# A minibinder for a Rhodobacterales oxidoreductase

The site posed a problem of mixed chemistry: aromatic and methionine side chains lay among charged groups, on a surface built from helices and loops. A binder had to cover the greasy patches without stranding those charges away from water or a partner. The target was a Rhodobacterales oxidoreductase probably involved in sulfite reduction.

Target sequence: MTQIVSDFGFSPLDKVINYEFYDKASETTKAIDLPSDADLKLFVGDLNQLKIIRIDFPSFADGRGFTLAKLVRIRGFKGHLRAKGHIISDQYAMARRSGFDDVEISQDLADRQPEAEWLFRSNWKEYNFQKRVGFNKMLAINL

The starting binder, with 65 residues and four strands: SKMKKFLVDIWTFELDEKGEVINTTAEEEIVEVEDNEPFSKIKFKVIVQKIGNYLIFIMLEEIKN

Here is the predicted structure of the unmutated complex.
Amino acid sequence: MTQIVSDFGFSPLDKVINYEFYDKASETTKAIDLPSDADLKLFVGDLNQLKIIRIDFPSFADGRGFTLAKLVRIRGFKGHLRAKGHIISDQYAMARRSGFDDVEISQDLADRQPEAEWLFRSNWKEYNFQKRVGFNKMLAINL
Amino acid sequence: SKMKKFLVDIWTFELDEKGEVINTTAEEEIVEVEDNEPFSKIKFKVIVQKIGNYLIFIMLEEIKN
Repeated sequence: MTQIVSDFGFSPLDKVINYEFYDKASETTKAIDLPSDADLKLFVGDLNQLKIIRIDFPSFADGRGFTLAKLVRIRGFKGHLRAKGHIISDQYAMARRSGFDDVEISQDLADRQPEAEWLFRSNWKEYNFQKRVGFNKMLAINL
Repeated sequence: SKMKKFLVDIWTFELDEKGEVINTTAEEEIVEVEDNEPFSKIKFKVIVQKIGNYLIFIMLEEIKN
């Protein structure tokens, strides 16, 4: 069964939400799906008419959904923001910091990375962030 | 002259031969840069790069004084 991951662990997804793909949505739509490459200019309506926005992650190596989530929050969305797809337990903290409220994962992923692994990562605010020499090298390479 | 601050999170995922994560580290640093391109356009961005068996996510978030 598909699981919803929050700071409190797994909750089975047993209620149906009818998501409309964002470029097919109307001004009465309450739930939308966004692909990781979504262009928010294609969405018709006020973001705050929506109850829930779900952003798809096609692979755990795809970072665009995190950027998109933050842009949605910057644009003023205050509703429920959900990540769906290929997000691994190690990325839960990243999802929360990007503005996601929870993460929807398949049963296959839940079996590979059980609840305890996700709860271990849910203490991300207590993680001791340290300055490292490697950061300056990576910044020089990519910027 | 003009400087801009970012909170920079670096998440490093070490991958095994099957592409599975076997180790994760996270670092955070406040960095000041010149408020020029490309940084002048960035409020928040996640950059992904792969170096050998490491998959690295760099989260840039602008900090206002």

All structures and outcomes here came from computation, with nothing measured at the bench. Each mutant was made from the best design so far, and every swap was in the binder.

## 1. I10->T + A26->Y

I10->T + A26->Y came out ahead of the starting design in the prediction. On strand 1, threonine gave up the isoleucine's contact with target F135. On strand 2, alanine had rested against target Y127 and F129, whereas tyrosine lay against target N128 and hydrogen-bonded to R97. Its longer reach and polar tip plausibly helped, though this pair alone could not assign the credit. Both swaps were carried forward.

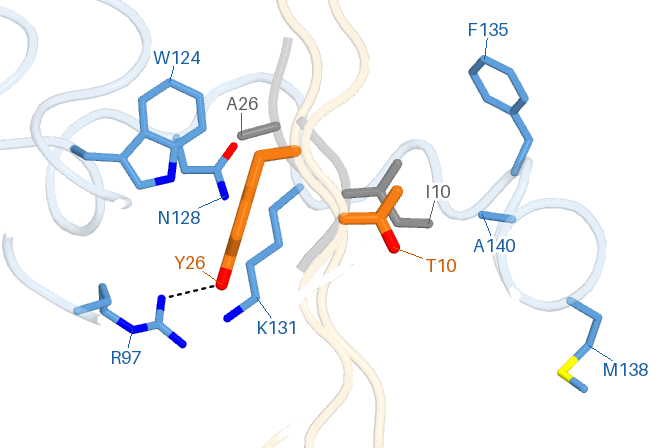
A26->Y and I10->T, with old side chains in gray, new ones in orange and target residues, including R97, N128 and F135, in blue. Throughout, dashed lines are the polar contacts of just the one model drawn; the text counts only contacts that most of the models share.

## 2. V8->Y + L15->W

V8->Y + L15->W fell far behind and was dropped. On strand 1, V8 had lacked a steady partner, while L15 had leaned on target F60. The mutant could not be placed reliably on the target. Either large ring may have been too bulky, but there were no new contacts to judge from.

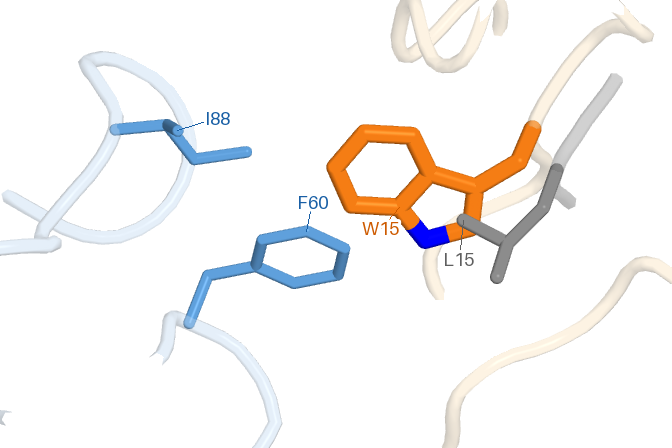
L15->W beside target F60 and I88.

## 3. L7->K

With L7->K, the binder moved ahead in the prediction, and the lysine was kept. The strand 1 leucine had only grazed target R97, and lysine put a positive charge near that arginine, which would normally be unfavorable. Binder Y26 shifted from target N128 to Y127, and binder E28 lost its salt bridge to target R97. These contacts did not explain the gain.

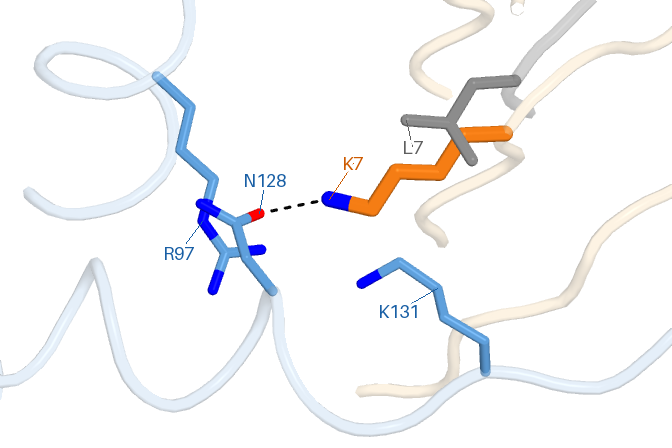
L7->K with target R97, N128 and K131.

## 4. E28->N + L55->M

E28->N + L55->M finished about level with the best design so far and was not adopted. Asparagine on strand 2, like glutamate, only skimmed the target loop around F129. Methionine on strand 4 covered target F60 and A61 as leucine had, consistent with one medium hydrophobic side chain standing in for another. Salt bridges from binder E27 to target K137 and binder E61 to target K70 disappeared at no evident net cost.

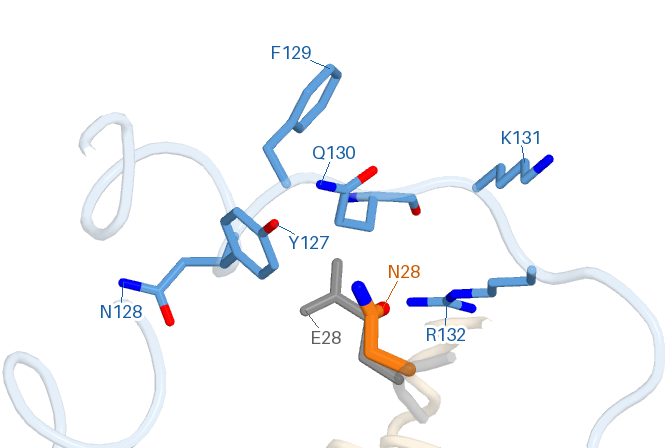
E28->N and the target stretch from Y127 to R132.

## 5. V8->D + F44->H

The prediction put V8->D + F44->H far behind. Binder V8 had brushed target K137 and M138, while F44, on strand 3, had sat against target T67, K70 and S98. No trustworthy arrangement emerged for the mutant. A smaller, more polar ring may have filled that spot poorly, but aspartate is also unfavorable in strands, so either swap could have been responsible.

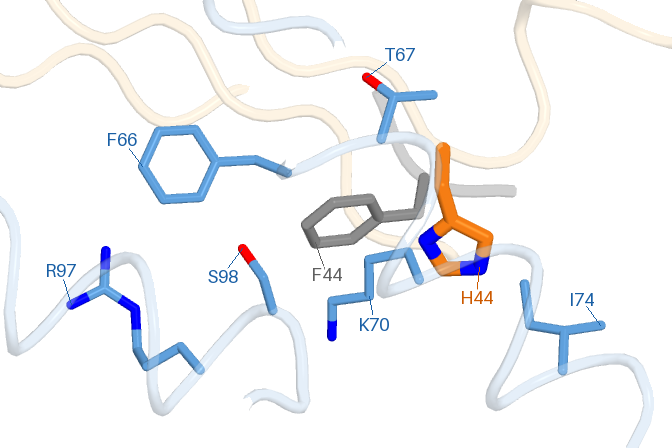
F44->H among target residues including T67, K70 and S98.

## 6. F44->Y + V46->Y

F44->Y + V46->Y also ended far behind. These strand 3 neighbors had faced the same target helix, with binder V46 touching target F66 and making a backbone hydrogen bond to T67. Adding a hydroxyl at one position and a whole phenol ring at the other may have overcrowded a close fit, although the modelled complex was too uncertain to show it.

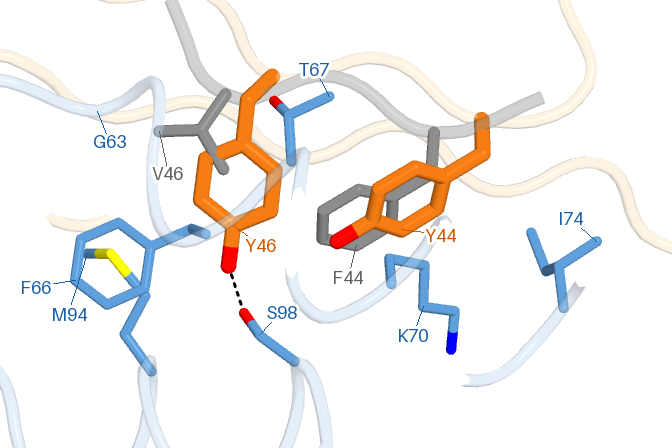
F44->Y and V46->Y with target F66, T67, K70 and nearby residues.

## 7. I30->V + M59->G

I30->V + M59->G trailed the best design so far by a wide margin. I30 on strand 2 had made only glancing contact with target R132 to G134, whereas M59 on strand 4 had pressed against target M94 and R97. The mutant had no dependable placement. Glycine was the likelier culprit, since it removes the side chain and tends to destabilize a sheet, but it was not tested alone.

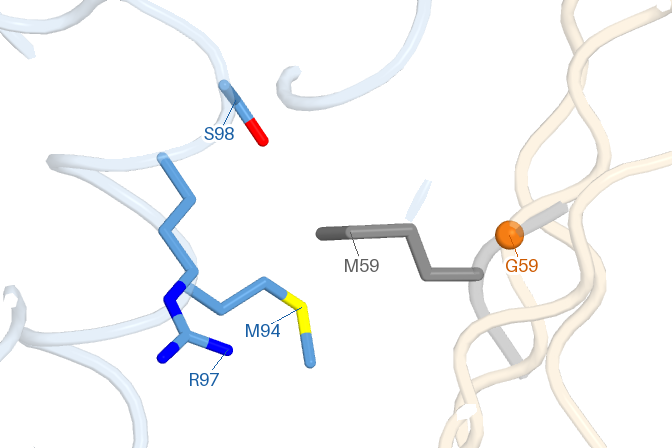
M59->G opposite target M94, R97 and S98.

## 8. T24->A + Y26->G

T24->A + Y26->G came out far behind. On strand 2, T24 had hydrogen-bonded to target D90, and Y26 had bonded to target R97 while resting on Y127. The swaps removed both hydroxyls and the ring, and the prediction settled on no convincing complex. Lost polar pairing and a floppier strand were both reasonable explanations.

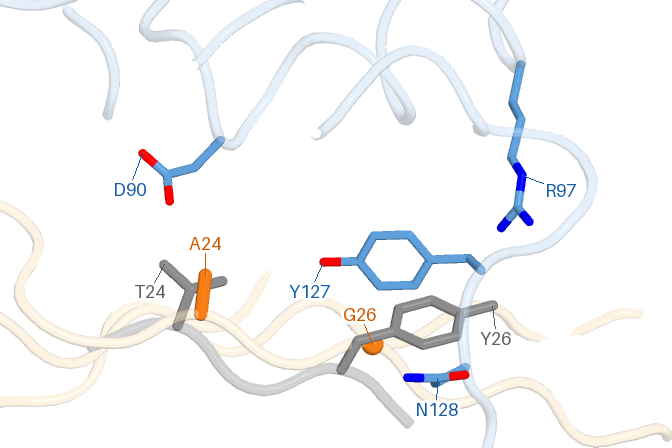
Y26->G and T24->A with target D90, R97, Y127 and N128.

## 9. E28->H + V31->A

E28->H + V31->A came out ahead and became the best design so far. Where glutamate had hovered at the edge of the target loop, histidine settled against Y127 and F129, a flat ring probably suiting those aromatic neighbors better than a carboxylate. Farther along strand 2, alanine retained valine's contact with target M138. Binder K7 also no longer sat close to target R97, and binder E61 lost its bridge to target K70. Histidine offered the more visible explanation, but neither swap was isolated.

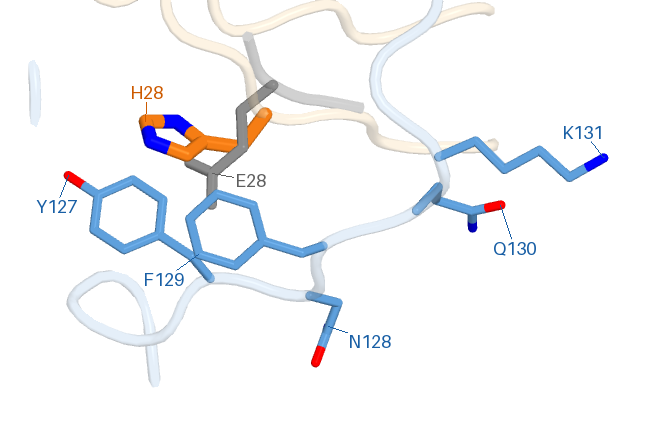
E28->H beside the target loop containing Y127 and F129.

## 10. F6->E + H28->S

F6->E + H28->S left the design far behind. F6 on strand 1 had covered target M138, and H28 had met target Y127 and F129; neither glutamate nor serine held a steady contact. The binder shifted, separating its W11 from target A93 and its A31 from target M138. Replacing rings with a charged group and a small polar one probably removed packing that had held the sheet in position.

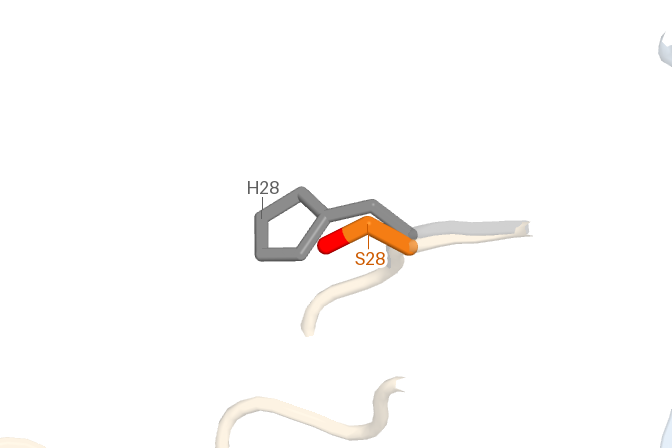
H28->S, with the old binder laid onto the new pose and no target residue near enough to draw.

## 11. Y26->A

The reversion Y26->A fell behind in the prediction. Alanine had no lasting target contact, so the hydrogen bond to target R97 and the packing against Y127 were gone. Binder I30 gained backbone hydrogen bonds with target K131 and V133, but the design still lost ground. This single swap supported the idea that tyrosine had contributed in the first mutant.

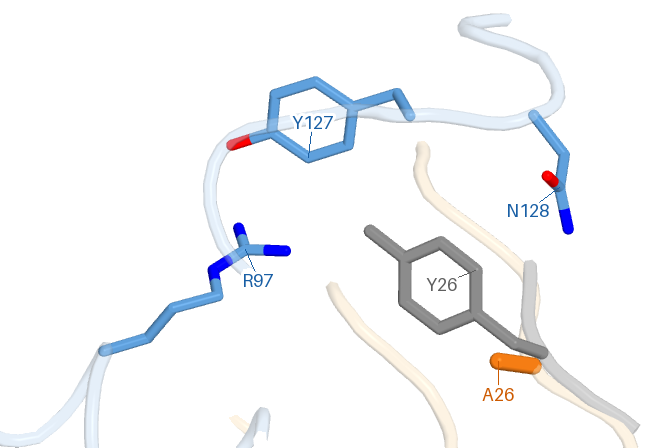
Y26->A with target R97, Y127 and N128.

## 12. Y26->V

Y26->V landed far behind the best design so far. Valine favors strands, yet like alanine it failed to engage target R97 or Y127, suggesting that this position needed tyrosine's reach, ring or hydroxyl. The contacts did not clearly explain why valine cost more than alanine, although binder K5 now approached the like-charged target R132.

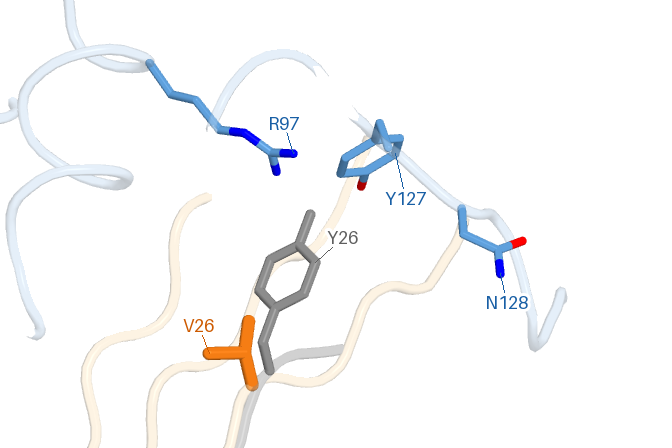
Y26->V near target R97, Y127 and N128.

## 13. I30->W

I30->W left the prediction essentially unchanged, so isoleucine stayed. In place of a backbone hydrogen bond to target R132, tryptophan lay against that residue and paired its backbone with target K131 and V133. Binder V33 also reached target F135. However, binder Y26 lost its contact with target Y127, and binder L60 with target I141, so the gains and losses may have cancelled.

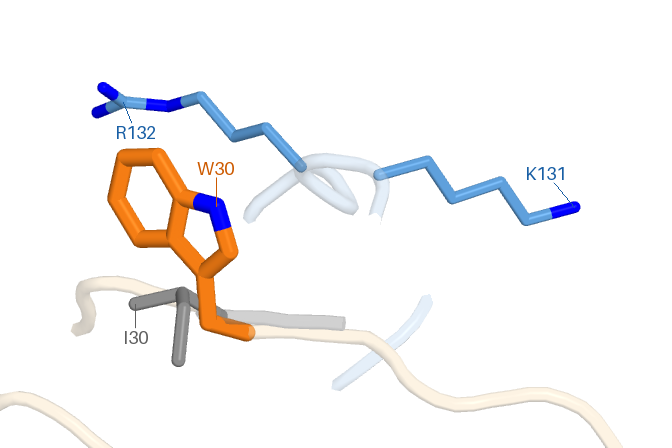
I30->W alongside target K131 and R132.

## 14. T10->Q + F39->L

T10->Q + F39->L came out behind. Binder T10 had scarcely reached target K137, and glutamine found no regular partner. F39, in a binder loop, had spanned target M138 and L143, but leucine held neither, and the binder shifted on the target. The broader aromatic face seemed better suited to this hydrophobic stretch, though glutamine could have shared the blame.

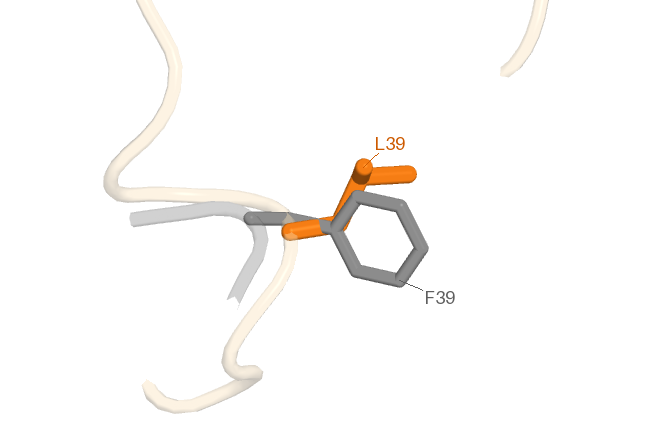
F39->L, with the old binder superimposed on the new pose and no target residue within drawing range.

## 15. V46->S

V46->S on its own put the design far behind. Serine preserved the backbone hydrogen bond to target T67 but lost valine's packing against F66, and neighboring binder F44 drew away from target S98. The backbone bond was apparently not enough without a nonpolar side chain against the target's ring.

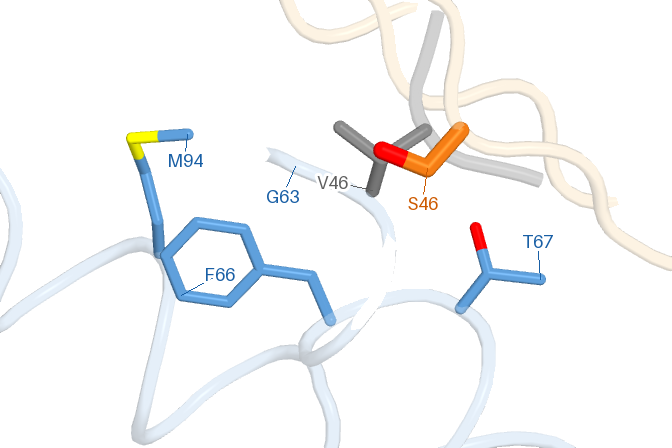
V46->S with target G63, F66, T67 and M94.

## 16. V46->R

V46->R likewise finished far behind. Valine had fitted against target F66, but the arginine mutant could not be positioned with any certainty. A long, charged side chain probably had neither room nor adequate hydration there. Together with serine and the earlier tyrosine pair, this pointed to a preference for a compact hydrophobic residue.

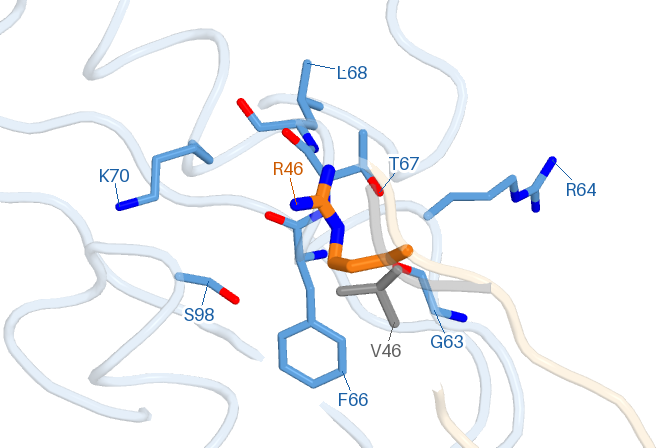
V46->R laid onto the earlier design's pose, with target residues including R64, F66, T67 and K70.

## 17. K45->S + Q49->R

The prediction placed K45->S + Q49->R behind. Both strand 3 residues had been peripheral. Serine still skimmed target T67, and arginine gained a hydrogen bond to the backbone of target A140, while binder I42 lost its contact with target L143. A hydrogen bond at the rim competes with water, and this one may not have repaid the lost packing.

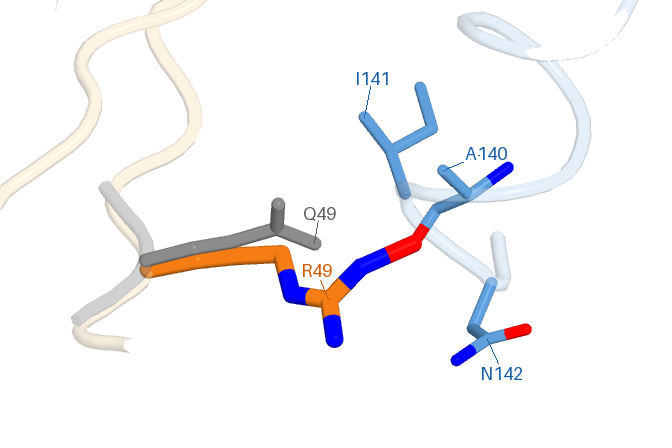
Q49->R beside target A140, I141 and N142.

## 18. L15->E + G19->L

L15->E + G19->L dropped far behind. Binder L15 had rested on target F60, with G19 in the following loop just grazing that ring, and the mutant gave no reliable complex. Glutamate would be a poor cover for a phenyl group, while leucine might strain a turn that relied on glycine. The two effects could not be separated.

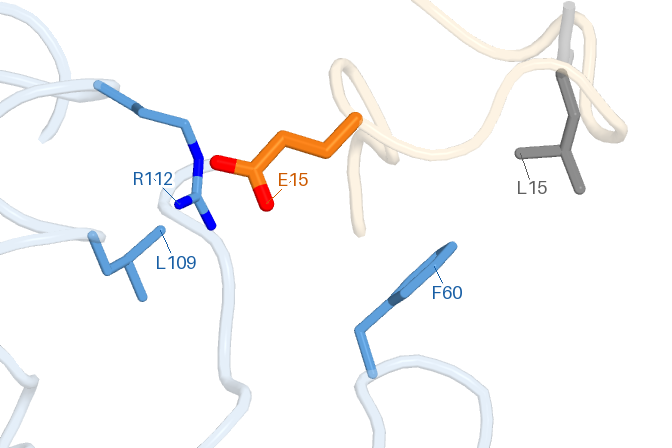
L15->E placed on the earlier design's pose, with target F60, L109 and R112.

## 19. F44->M

F44->M came out far behind in the prediction. Methionine still touched target T67 and K70 but no longer S98. Elsewhere, binder I47 parted from target I141 and binder M59 from target R97. Hydrophobicity alone seemed insufficient, and the earlier pairs containing histidine and tyrosine were consistent with a specific need for phenylalanine's flat, nonpolar ring.

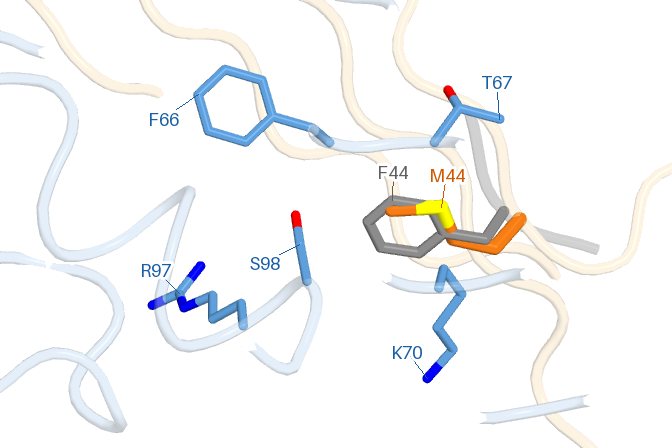
F44->M with target F66, T67, K70, R97 and S98.

## What this target wants from a binder

The best design overall was mutant 9, which carried L7->K + I10->T + A26->Y + E28->H + V31->A. It came out far ahead of the start, with a confidently predicted interface.

Final sequence: SKMKKFKVDTWTFELDEKGEVINTTYEHEIAEVEDNEPFSKIKFKVIVQKIGNYLIFIMLEEIKN

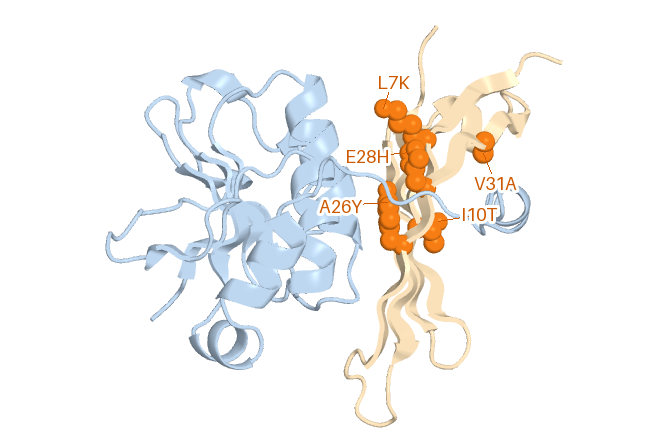
The whole final complex, with the target in pale blue, the binder in pale orange and side chains changed from the start as orange spheres.

The predictions favored a closely fitted hydrophobic center, with phenylalanine at binder position 44 against target T67, K70 and S98, and compact valine at 46 against target F66. They also favored tyrosine at binder position 26, reaching target R97 and Y127. Single swaps supported all three.

Paired swaps suggested, less firmly, keeping binder H28 against target Y127 and F129, M59 against target M94, and L15 against target F60. The same held for aromatic F6 and F39 around target M138, and for the T24 hydroxyl at target D90. Binder W11, F13 and F57 added aromatic packing, and D9 paired with target R97, but these were never varied.

The predictions argued against placing charge or small polar groups on the hydrophobic patches, crowding the fitted positions, or putting glycine in the strands. Extra hydrogen bonds and salt bridges at the rim did not reliably improve a design, so the favored course was to preserve the central packing and extend it with rings that reached the target's aromatic loop.